# Substitutions in a nanobody against a bacterial DUF4031 domain-containing protein

Target sequence: MKPLNRKPRLTYYCDKNRHLVCTPYSRENLDKMADRLGIGRHWFHKHHYDIPARRIGEIMNKCTIVSSKDIVRIIRNEYE

Starting nanobody, numbered sequentially like the target: EVQLVESGGGLVQPGGSLRLSCAASGGTFTSKQWGWFRQAPGKEREFVAAINLDKSVRAYADSVKGRFTISADNSKNTAYLQMNSLKPEDTAVYYCAKQRSPQSFDWGQGTLVTVSS

Backbone model:
Amino acid sequence: MKPLNRKPRLTYYCDKNRHLVCTPYSRENLDKMADRLGIGRHWFHKHHYDIPARRIGEIMNKCTIVSSKDIVRIIRNEYE
Amino acid sequence: EVQLVESGGGLVQPGGSLRLSCAASGGTFTSKQWGWFRQAPGKEREFVAAINLDKSVRAYADSVKGRFTISADNSKNTAYLQMNSLKPEDTAVYYCAKQRSPQSFDWGQGTLVTVSS
Repeated sequence: MKPLNRKPRLTYYCDKNRHLVCTPYSRENLDKMADRLGIGRHWFHKHHYDIPARRIGEIMNKCTIVSSKDIVRIIRNEYE
Repeated sequence: EVQLVESGGGLVQPGGSLRLSCAASGGTFTSKQWGWFRQAPGKEREFVAAINLDKSVRAYADSVKGRFTISADNSKNTAYLQMNSLKPEDTAVYYCAKQRSPQSFDWGQGTLVTVSS
């Protein structure tokens, strides 16, 4: 049996400071995002991943770009 | 189908200015996010600037902050990159990108910018 869609639907967000999060926000979903993007766990810092500097051009193109205040709102599950 | 056409590239001396345009035709978009990227000979494509009009956000690579300005005119379905104080290291093919959906962008064909004495 082959599932048609095994991955949870995530939306990736980043800001100008290379902070990377996703919705729905959870540690589990951040780690799934990182796995899908090929980002190692050492880039995780408390509440977000950082985009490696060499990959910013690749990864920011896959993100919805928001303000740093919006990143905080996402972390708090207050983003609308 | 969405098509993106960049224009405004050319040869310019160090310290000069250029304005790039990226016109989108066809389709509708679910976001108002545009990006500019560049690729120099022998290097990987790198991020230059992005704008998200829905969130009133602009982002720039460190190497271009203070010199480049991204803007967009939704009535013309066009994004712009104003490039001031150009340096030889800005020499590259510049590509625009437009977000179609999360994790998906359309790309233009590129426009060459050469900064040389």

The structures and binding effects described here come from computation, and none has been measured.

## Trial 1: Q33Y/V57K

What happens when the starting design, our first reference, takes tyrosine in CDR1 and lysine in CDR2?

The predicted effect is strongly negative. The binder's Gln33 hydrogen-bonds to the backbone of target Cys63 and Ile65, while its Val57 rests against target Val66 and Ser67. The variant has no reliable pose. A ring may be unable to reproduce the amide's bonds, but either substitution could be responsible.

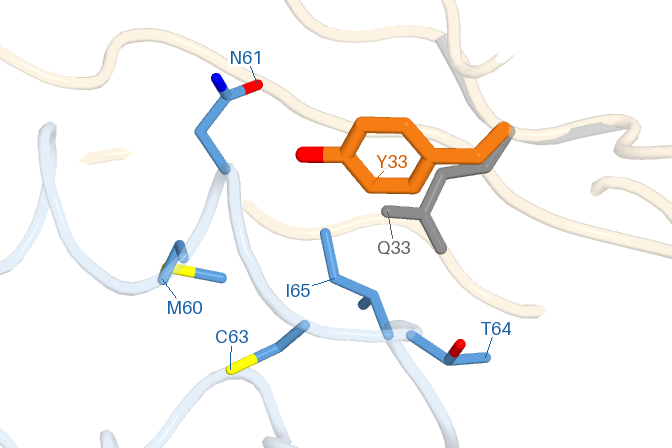
Q33Y overlaid on the earlier pose near target Cys63, Thr64 and Ile65, with the old side chain gray, the new one orange and target residues blue. These views use one predicted model apiece and draw its polar contacts as dashes; only those that persist from model to model count as bonds in the text.

## Trial 2: N52Y/K55E

How does CDR2 respond to an added ring and a reversed charge?

The pair has a large negative predicted effect. In the reference, binder Asn52 hydrogen-bonds to the backbone of target Ile65, and binder Lys55 touches target Val66 and bonds to Tyr79. The variant cannot be placed with confidence. Crowding by tyrosine and repulsion between glutamate and target Asp70 are both plausible.

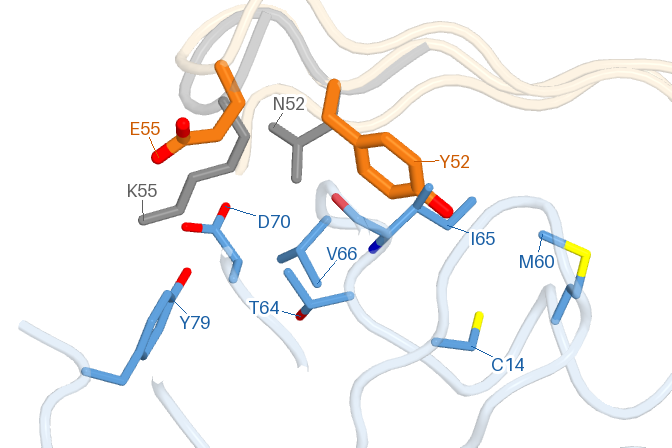
N52Y/K55E overlaid on the earlier pose near target Ile65, Val66, Asp70 and Tyr79.

## Trial 3: Q103N

Does it matter if this CDR3 amide is shorter?

The predicted effect is neutral. Asparagine keeps glutamine's hydrogen bond to the backbone of target Leu10 but gives up its packing against target Tyr12, which appears dispensable. The reference keeps Gln103.

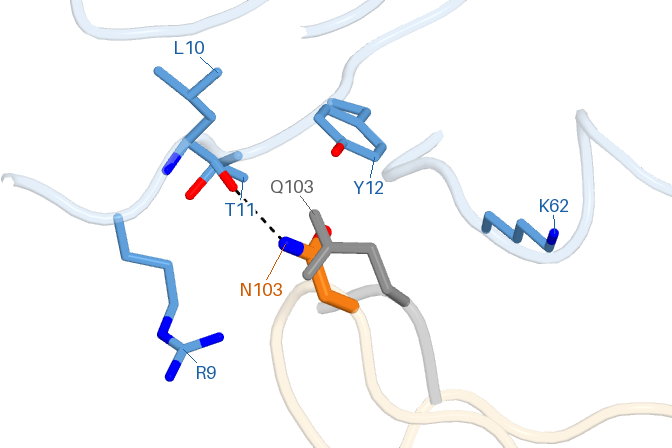
Q103N beside target Leu10 and Tyr12.

## Trial 4: K55R/S56D

What do arginine and a neighboring aspartate bring to CDR2?

Their predicted effect is positive, and the variant becomes the reference. Where lysine contacted target Val66 and Tyr79, binder Arg55 forms a salt bridge with target Asp70 and lies against Tyr79. Its broad, charged tip suits an acid and a ring together. Binder position 56 has no persistent contact before or after, so arginine is the likelier contributor, though this trial cannot separate them.

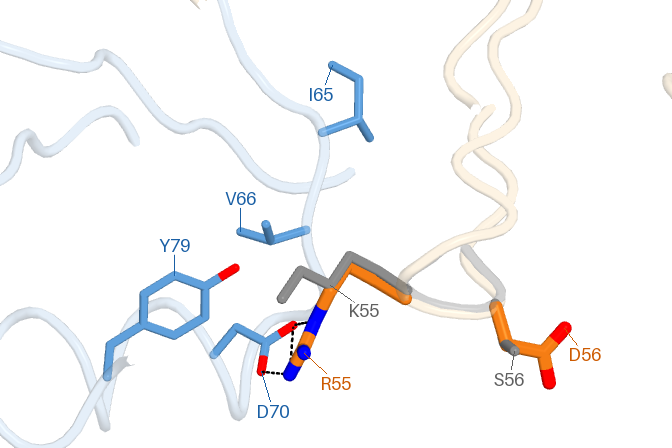
K55R/S56D with target Val66, Asp70 and Tyr79.

## Trial 5: N52L/P102Q

Can CDR2 take a leucine while CDR3 gives up a proline?

Predicted binding suffers a large negative effect, and no dependable pose emerges. Leucine cannot make Asn52's hydrogen bond to target Ile65 and is somewhat bulkier. Glutamine replaces a rigid ring that sits against target Thr11. Either change might upset the fit.

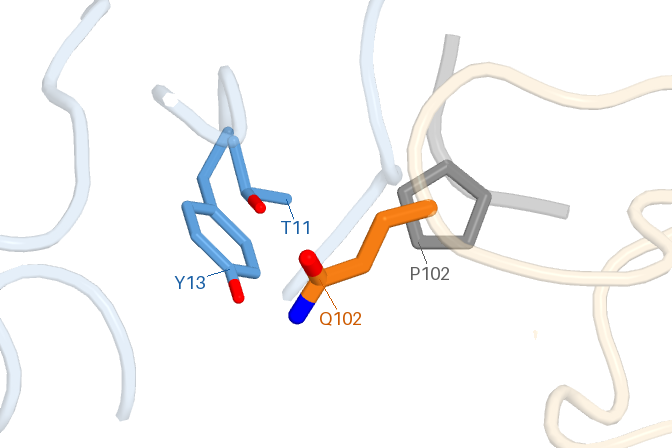
P102Q near target Thr11 and Tyr13.

## Trial 6: N52Y

What does tyrosine at binder position 52 do alone?

It has a strongly negative predicted effect. A small amide bonded to the backbone of target Ile65 becomes a large ring, and the complex can no longer be modelled convincingly. This suggests there is little room here, and the same substitution could account for trial 2.

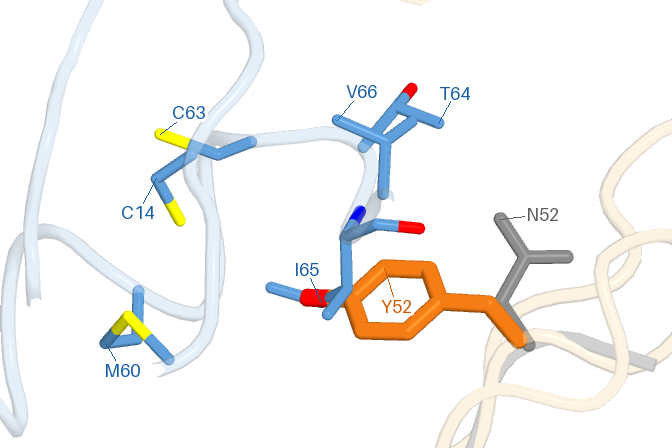
N52Y overlaid on the earlier pose near target Thr64, Ile65 and Val66.

## Trial 7: V57Y

How does a ring fare at this other CDR2 position?

The predicted effect is negative. Tyrosine keeps valine's contacts with target Val66 and Ser67 and adds Ile65, while binder Arg55 gains a hydrogen bond to target Tyr79. These additions do not explain the decline. Val57 stays.

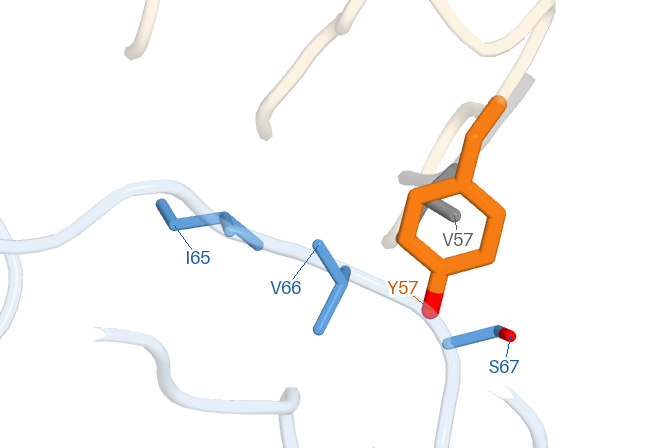
V57Y against target Ile65, Val66 and Ser67.

## Trial 8: N52G/R55G

What if two CDR2 side chains are removed altogether?

The net predicted effect is neutral. Binder Gly52 only grazes target Ile65, and Gly55 loses arginine's contacts with target Asp70 and Tyr79. However, binder Leu53 now packs against target Thr64 and forms a backbone-to-backbone hydrogen bond with Ile65. Glycine may let the loop settle differently, offsetting those losses and the approach of binder Asp54 to the like-charged target Asp70. Asn52's bond is evidently replaceable in this setting, but the reference is unchanged.

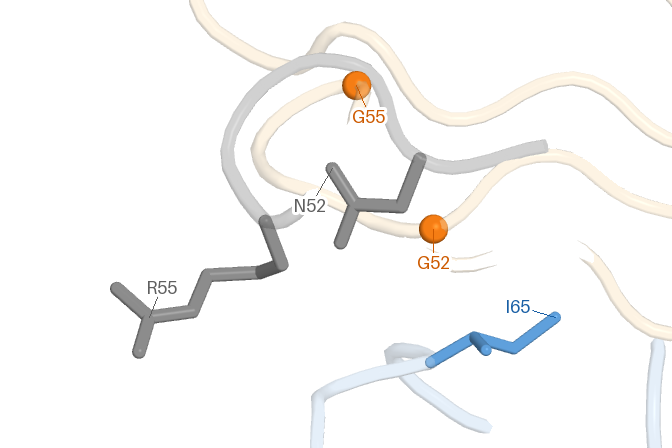
N52G/R55G near target Ile65, with the old binder overlaid on the new pose.

## Trial 9: Q33F/N52M

Can nonpolar side chains stand in for amides in CDR1 and CDR2?

The outcome is a large negative predicted effect, with no trustworthy pose. Neither phenylalanine nor methionine can supply the original hydrogen bonds to the target's Cys63–Ile65 backbone, and both add bulk. Their separate shares are unknown.

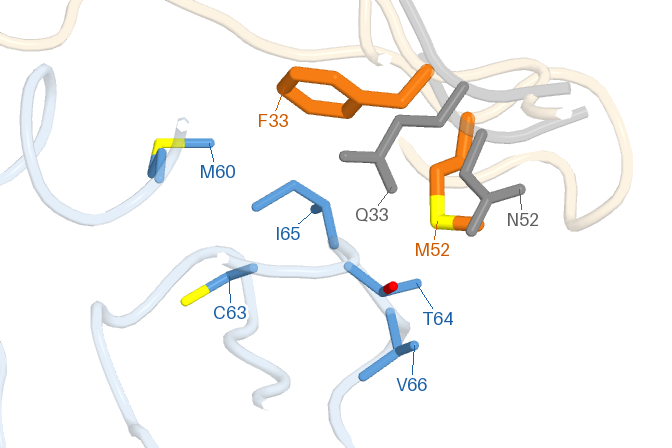
Q33F/N52M near target Cys63, Thr64 and Ile65.

## Trial 10: F105L

What follows from exchanging a CDR3 ring for leucine?

A negative effect is predicted. Binder Phe105 spans target Asn61, Lys62 and Cys63 at the end of a helix, whereas leucine reaches only Asn61. Binder Gln33 and Gln99 also lose contacts with target Thr64, and binder Pro102 leaves target Thr11, although binder Phe47 and Arg55 gain contacts. The broad ring probably helps seat CDR3.

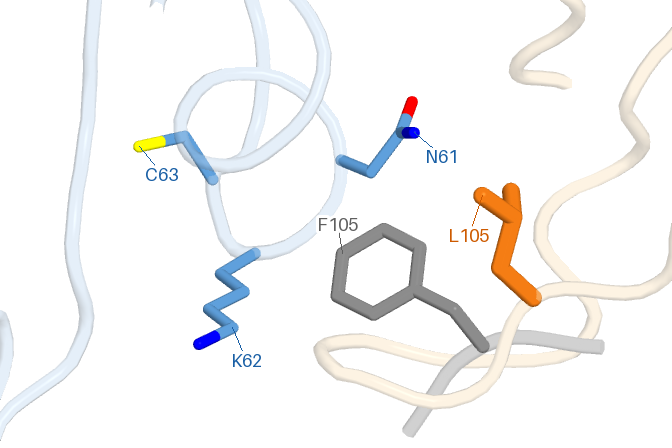
F105L beside target Asn61, Lys62 and Cys63.

## Trial 11: S101R

Does a long, positive side chain at this CDR3 position change anything?

Its predicted effect is negligible. Neither serine nor arginine holds a contact with the target, so the charge seems to have no partner. Binder Phe105 loses touch with target Cys63 without evident cost. Ser101 is retained.

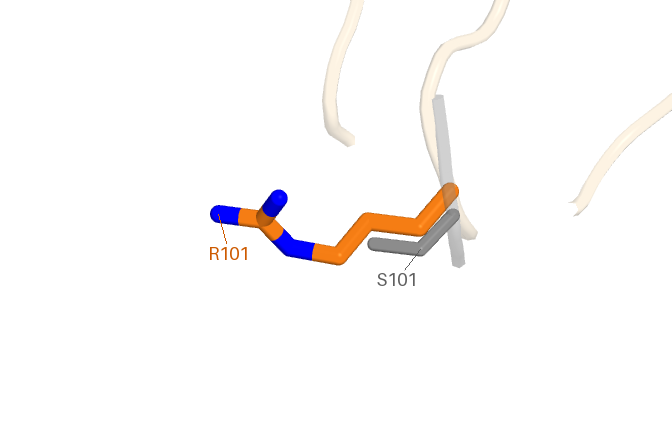
S101R, with no target residue close enough to draw.

## Trial 12: Q33S/P102E

How do serine in CDR1 and glutamate in CDR3 fare together?

For this pair the predicted effect is strongly negative, and the binder's placement becomes uncertain. Serine may be too short for Gln33's bonds to the backbone of target Cys63 and Ile65. Glutamate replaces the proline against target Thr11, possibly loosening the loop. Neither can be blamed individually.

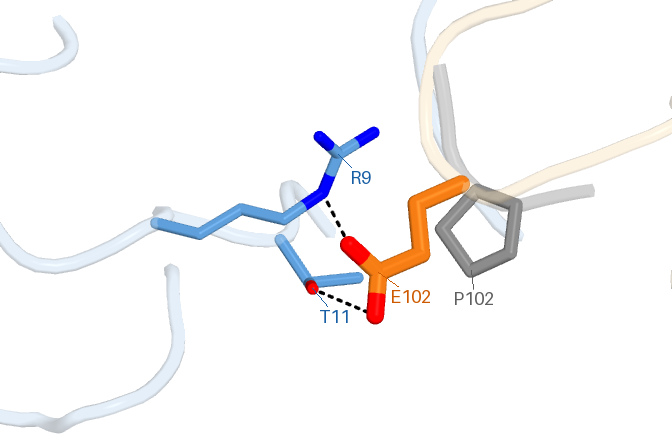
P102E near target Arg9 and Thr11.

## Trial 13: P102I/F105S

What happens when isoleucine and serine replace these CDR3 rings?

Together they have a negative predicted effect. Binder Ile102 still touches target Thr11. Binder Ser105 contacts target Asn61 and hydrogen-bonds to its backbone, but no longer covers Lys62 and Cys63. Binder Gln99 also shifts its hydrogen bond from target Thr64 to the Cys63 backbone. As with F105L, lost ring packing is a plausible cause, though P102I may contribute.

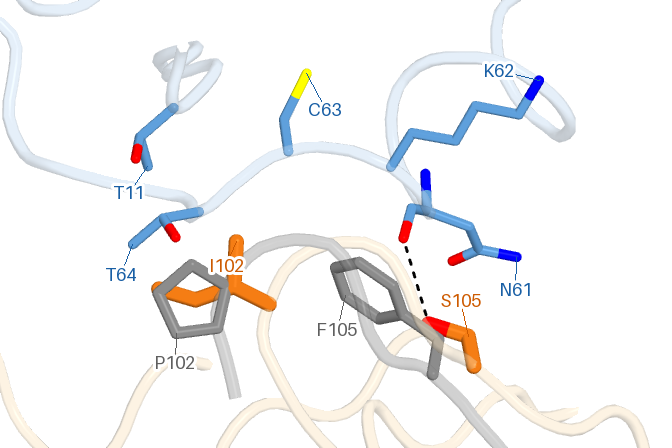
P102I/F105S with target Thr11, Asn61, Lys62 and Cys63.

## Trial 14: Q99R

How does arginine compare with glutamine at the base of CDR3?

The predicted effect is positive, making this the new reference. Arginine preserves the hydrogen bond to target Thr64 and adds packing against Cys63 and Thr64, suggesting that a longer donor fits this loop better. Elsewhere, binder Glu44 meets target Arg54, and binder Phe37 takes over from Phe47 against target Ile56. Binder Arg55 loses its salt bridge to target Asp70 but hydrogen-bonds to Tyr79, so that bridge appears optional.

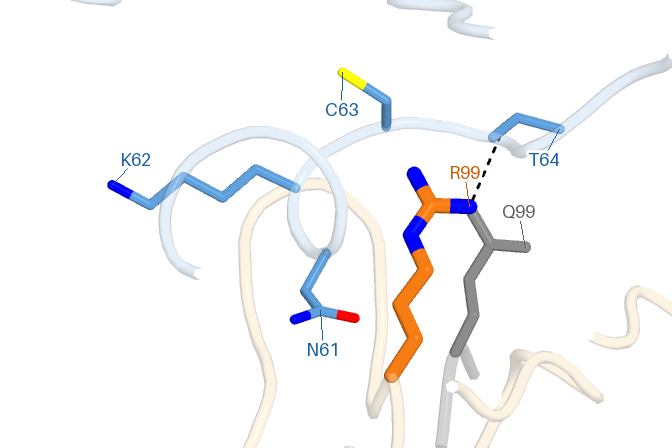
Q99R beside target Cys63 and Thr64.

## Trial 15: S104V

What does a small nonpolar side chain do at this CDR3 position?

The predicted effect is essentially nil. Like serine, valine makes no lasting target contact. The neighboring binder Gln103 gains packing against target Lys62 without a clear benefit, and Ser104 stays.

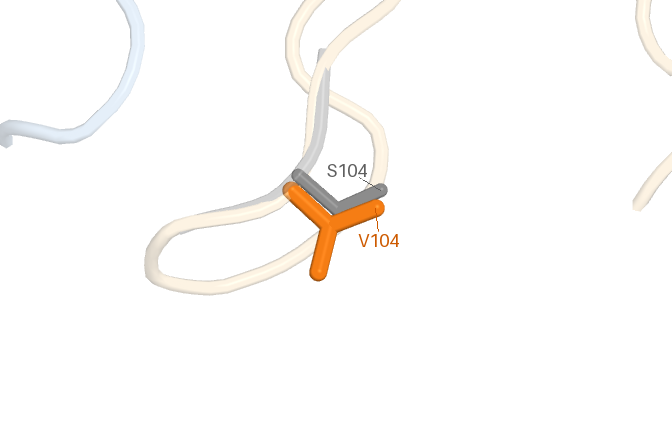
S104V, with no target residue within drawing range.

## Trial 16: A50K

Can lysine replace alanine at the start of CDR2?

The predicted effect is large and negative. Binder Ala50 sets its methyl group against target Ile65, and with lysine no credible pose is found. A long, charged side chain probably cannot fit this close, nonpolar contact.

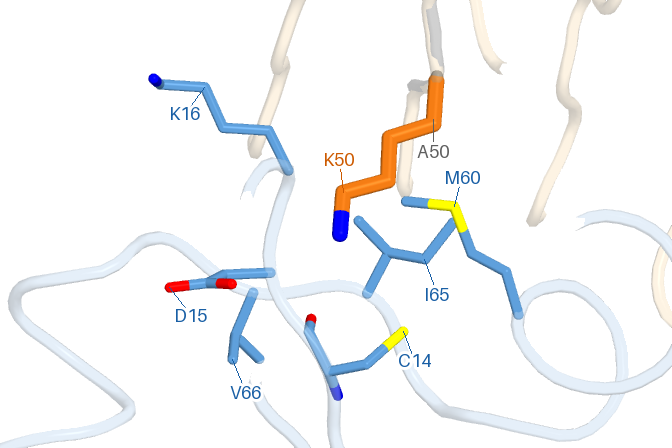
A50K overlaid on the earlier pose near target Lys16, Met60 and Ile65.

## The final design

The best design carries K55R/S56D/Q99R. Its predicted binding is far better than the starting design's, and the modelled interface is moderately confident.

Final sequence: EVQLVESGGGLVQPGGSLRLSCAASGGTFTSKQWGWFRQAPGKEREFVAAINLDRDVRAYADSVKGRFTISADNSKNTAYLQMNSLKPEDTAVYYCAKRRSPQSFDWGQGTLVTVSS

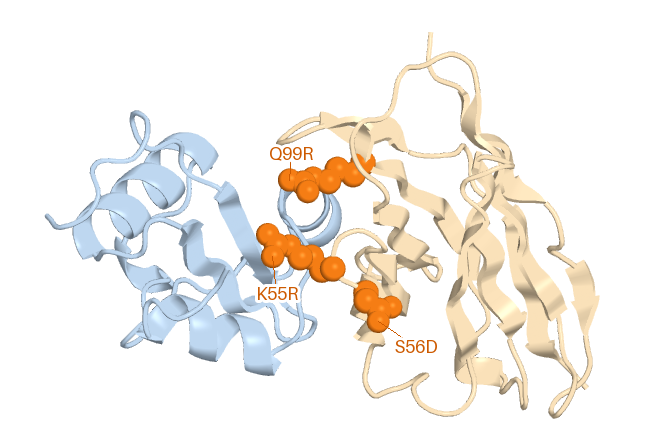
The final complex, with the target pale blue, the binder pale orange and the side chains that differ from the start as orange spheres.

## What this target wants from a binder

The predictions favor polar side chains along the target's Cys63–Ile65 loop. At binder position 99, arginine offers both packing and a hydrogen bond. Gln33 bonds to the loop's backbone and seems worth keeping, although it was never replaced alone. Beside target Ile65, the predictions favor small binder residues: alanine at 50 and asparagine at 52, where glycine is tolerated together with R55G.

The target's Ile56–Lys62 helix is covered by the binder's aromatic Phe37, Phe47, Phe105 and Trp107. Only Phe105 was varied, and both variants with a smaller side chain fare worse. At the edges, the predictions favor valine at binder position 57 and the Arg55/Asp56 pair, with the arginine against target Tyr79. The final model also pairs binder Glu44 and Asp62 with target Arg54 and Lys16, respectively, though these salt bridges were not tested.

The changes to avoid, by these predictions, are lysine at binder position 50, bulk at 52 or 57, and loss of the ring at 105. Replacing binder Pro102 is of doubtful value, since it occurred only in unfavorable pairs, and the substitutions tried at 101, 103 and 104 make little difference.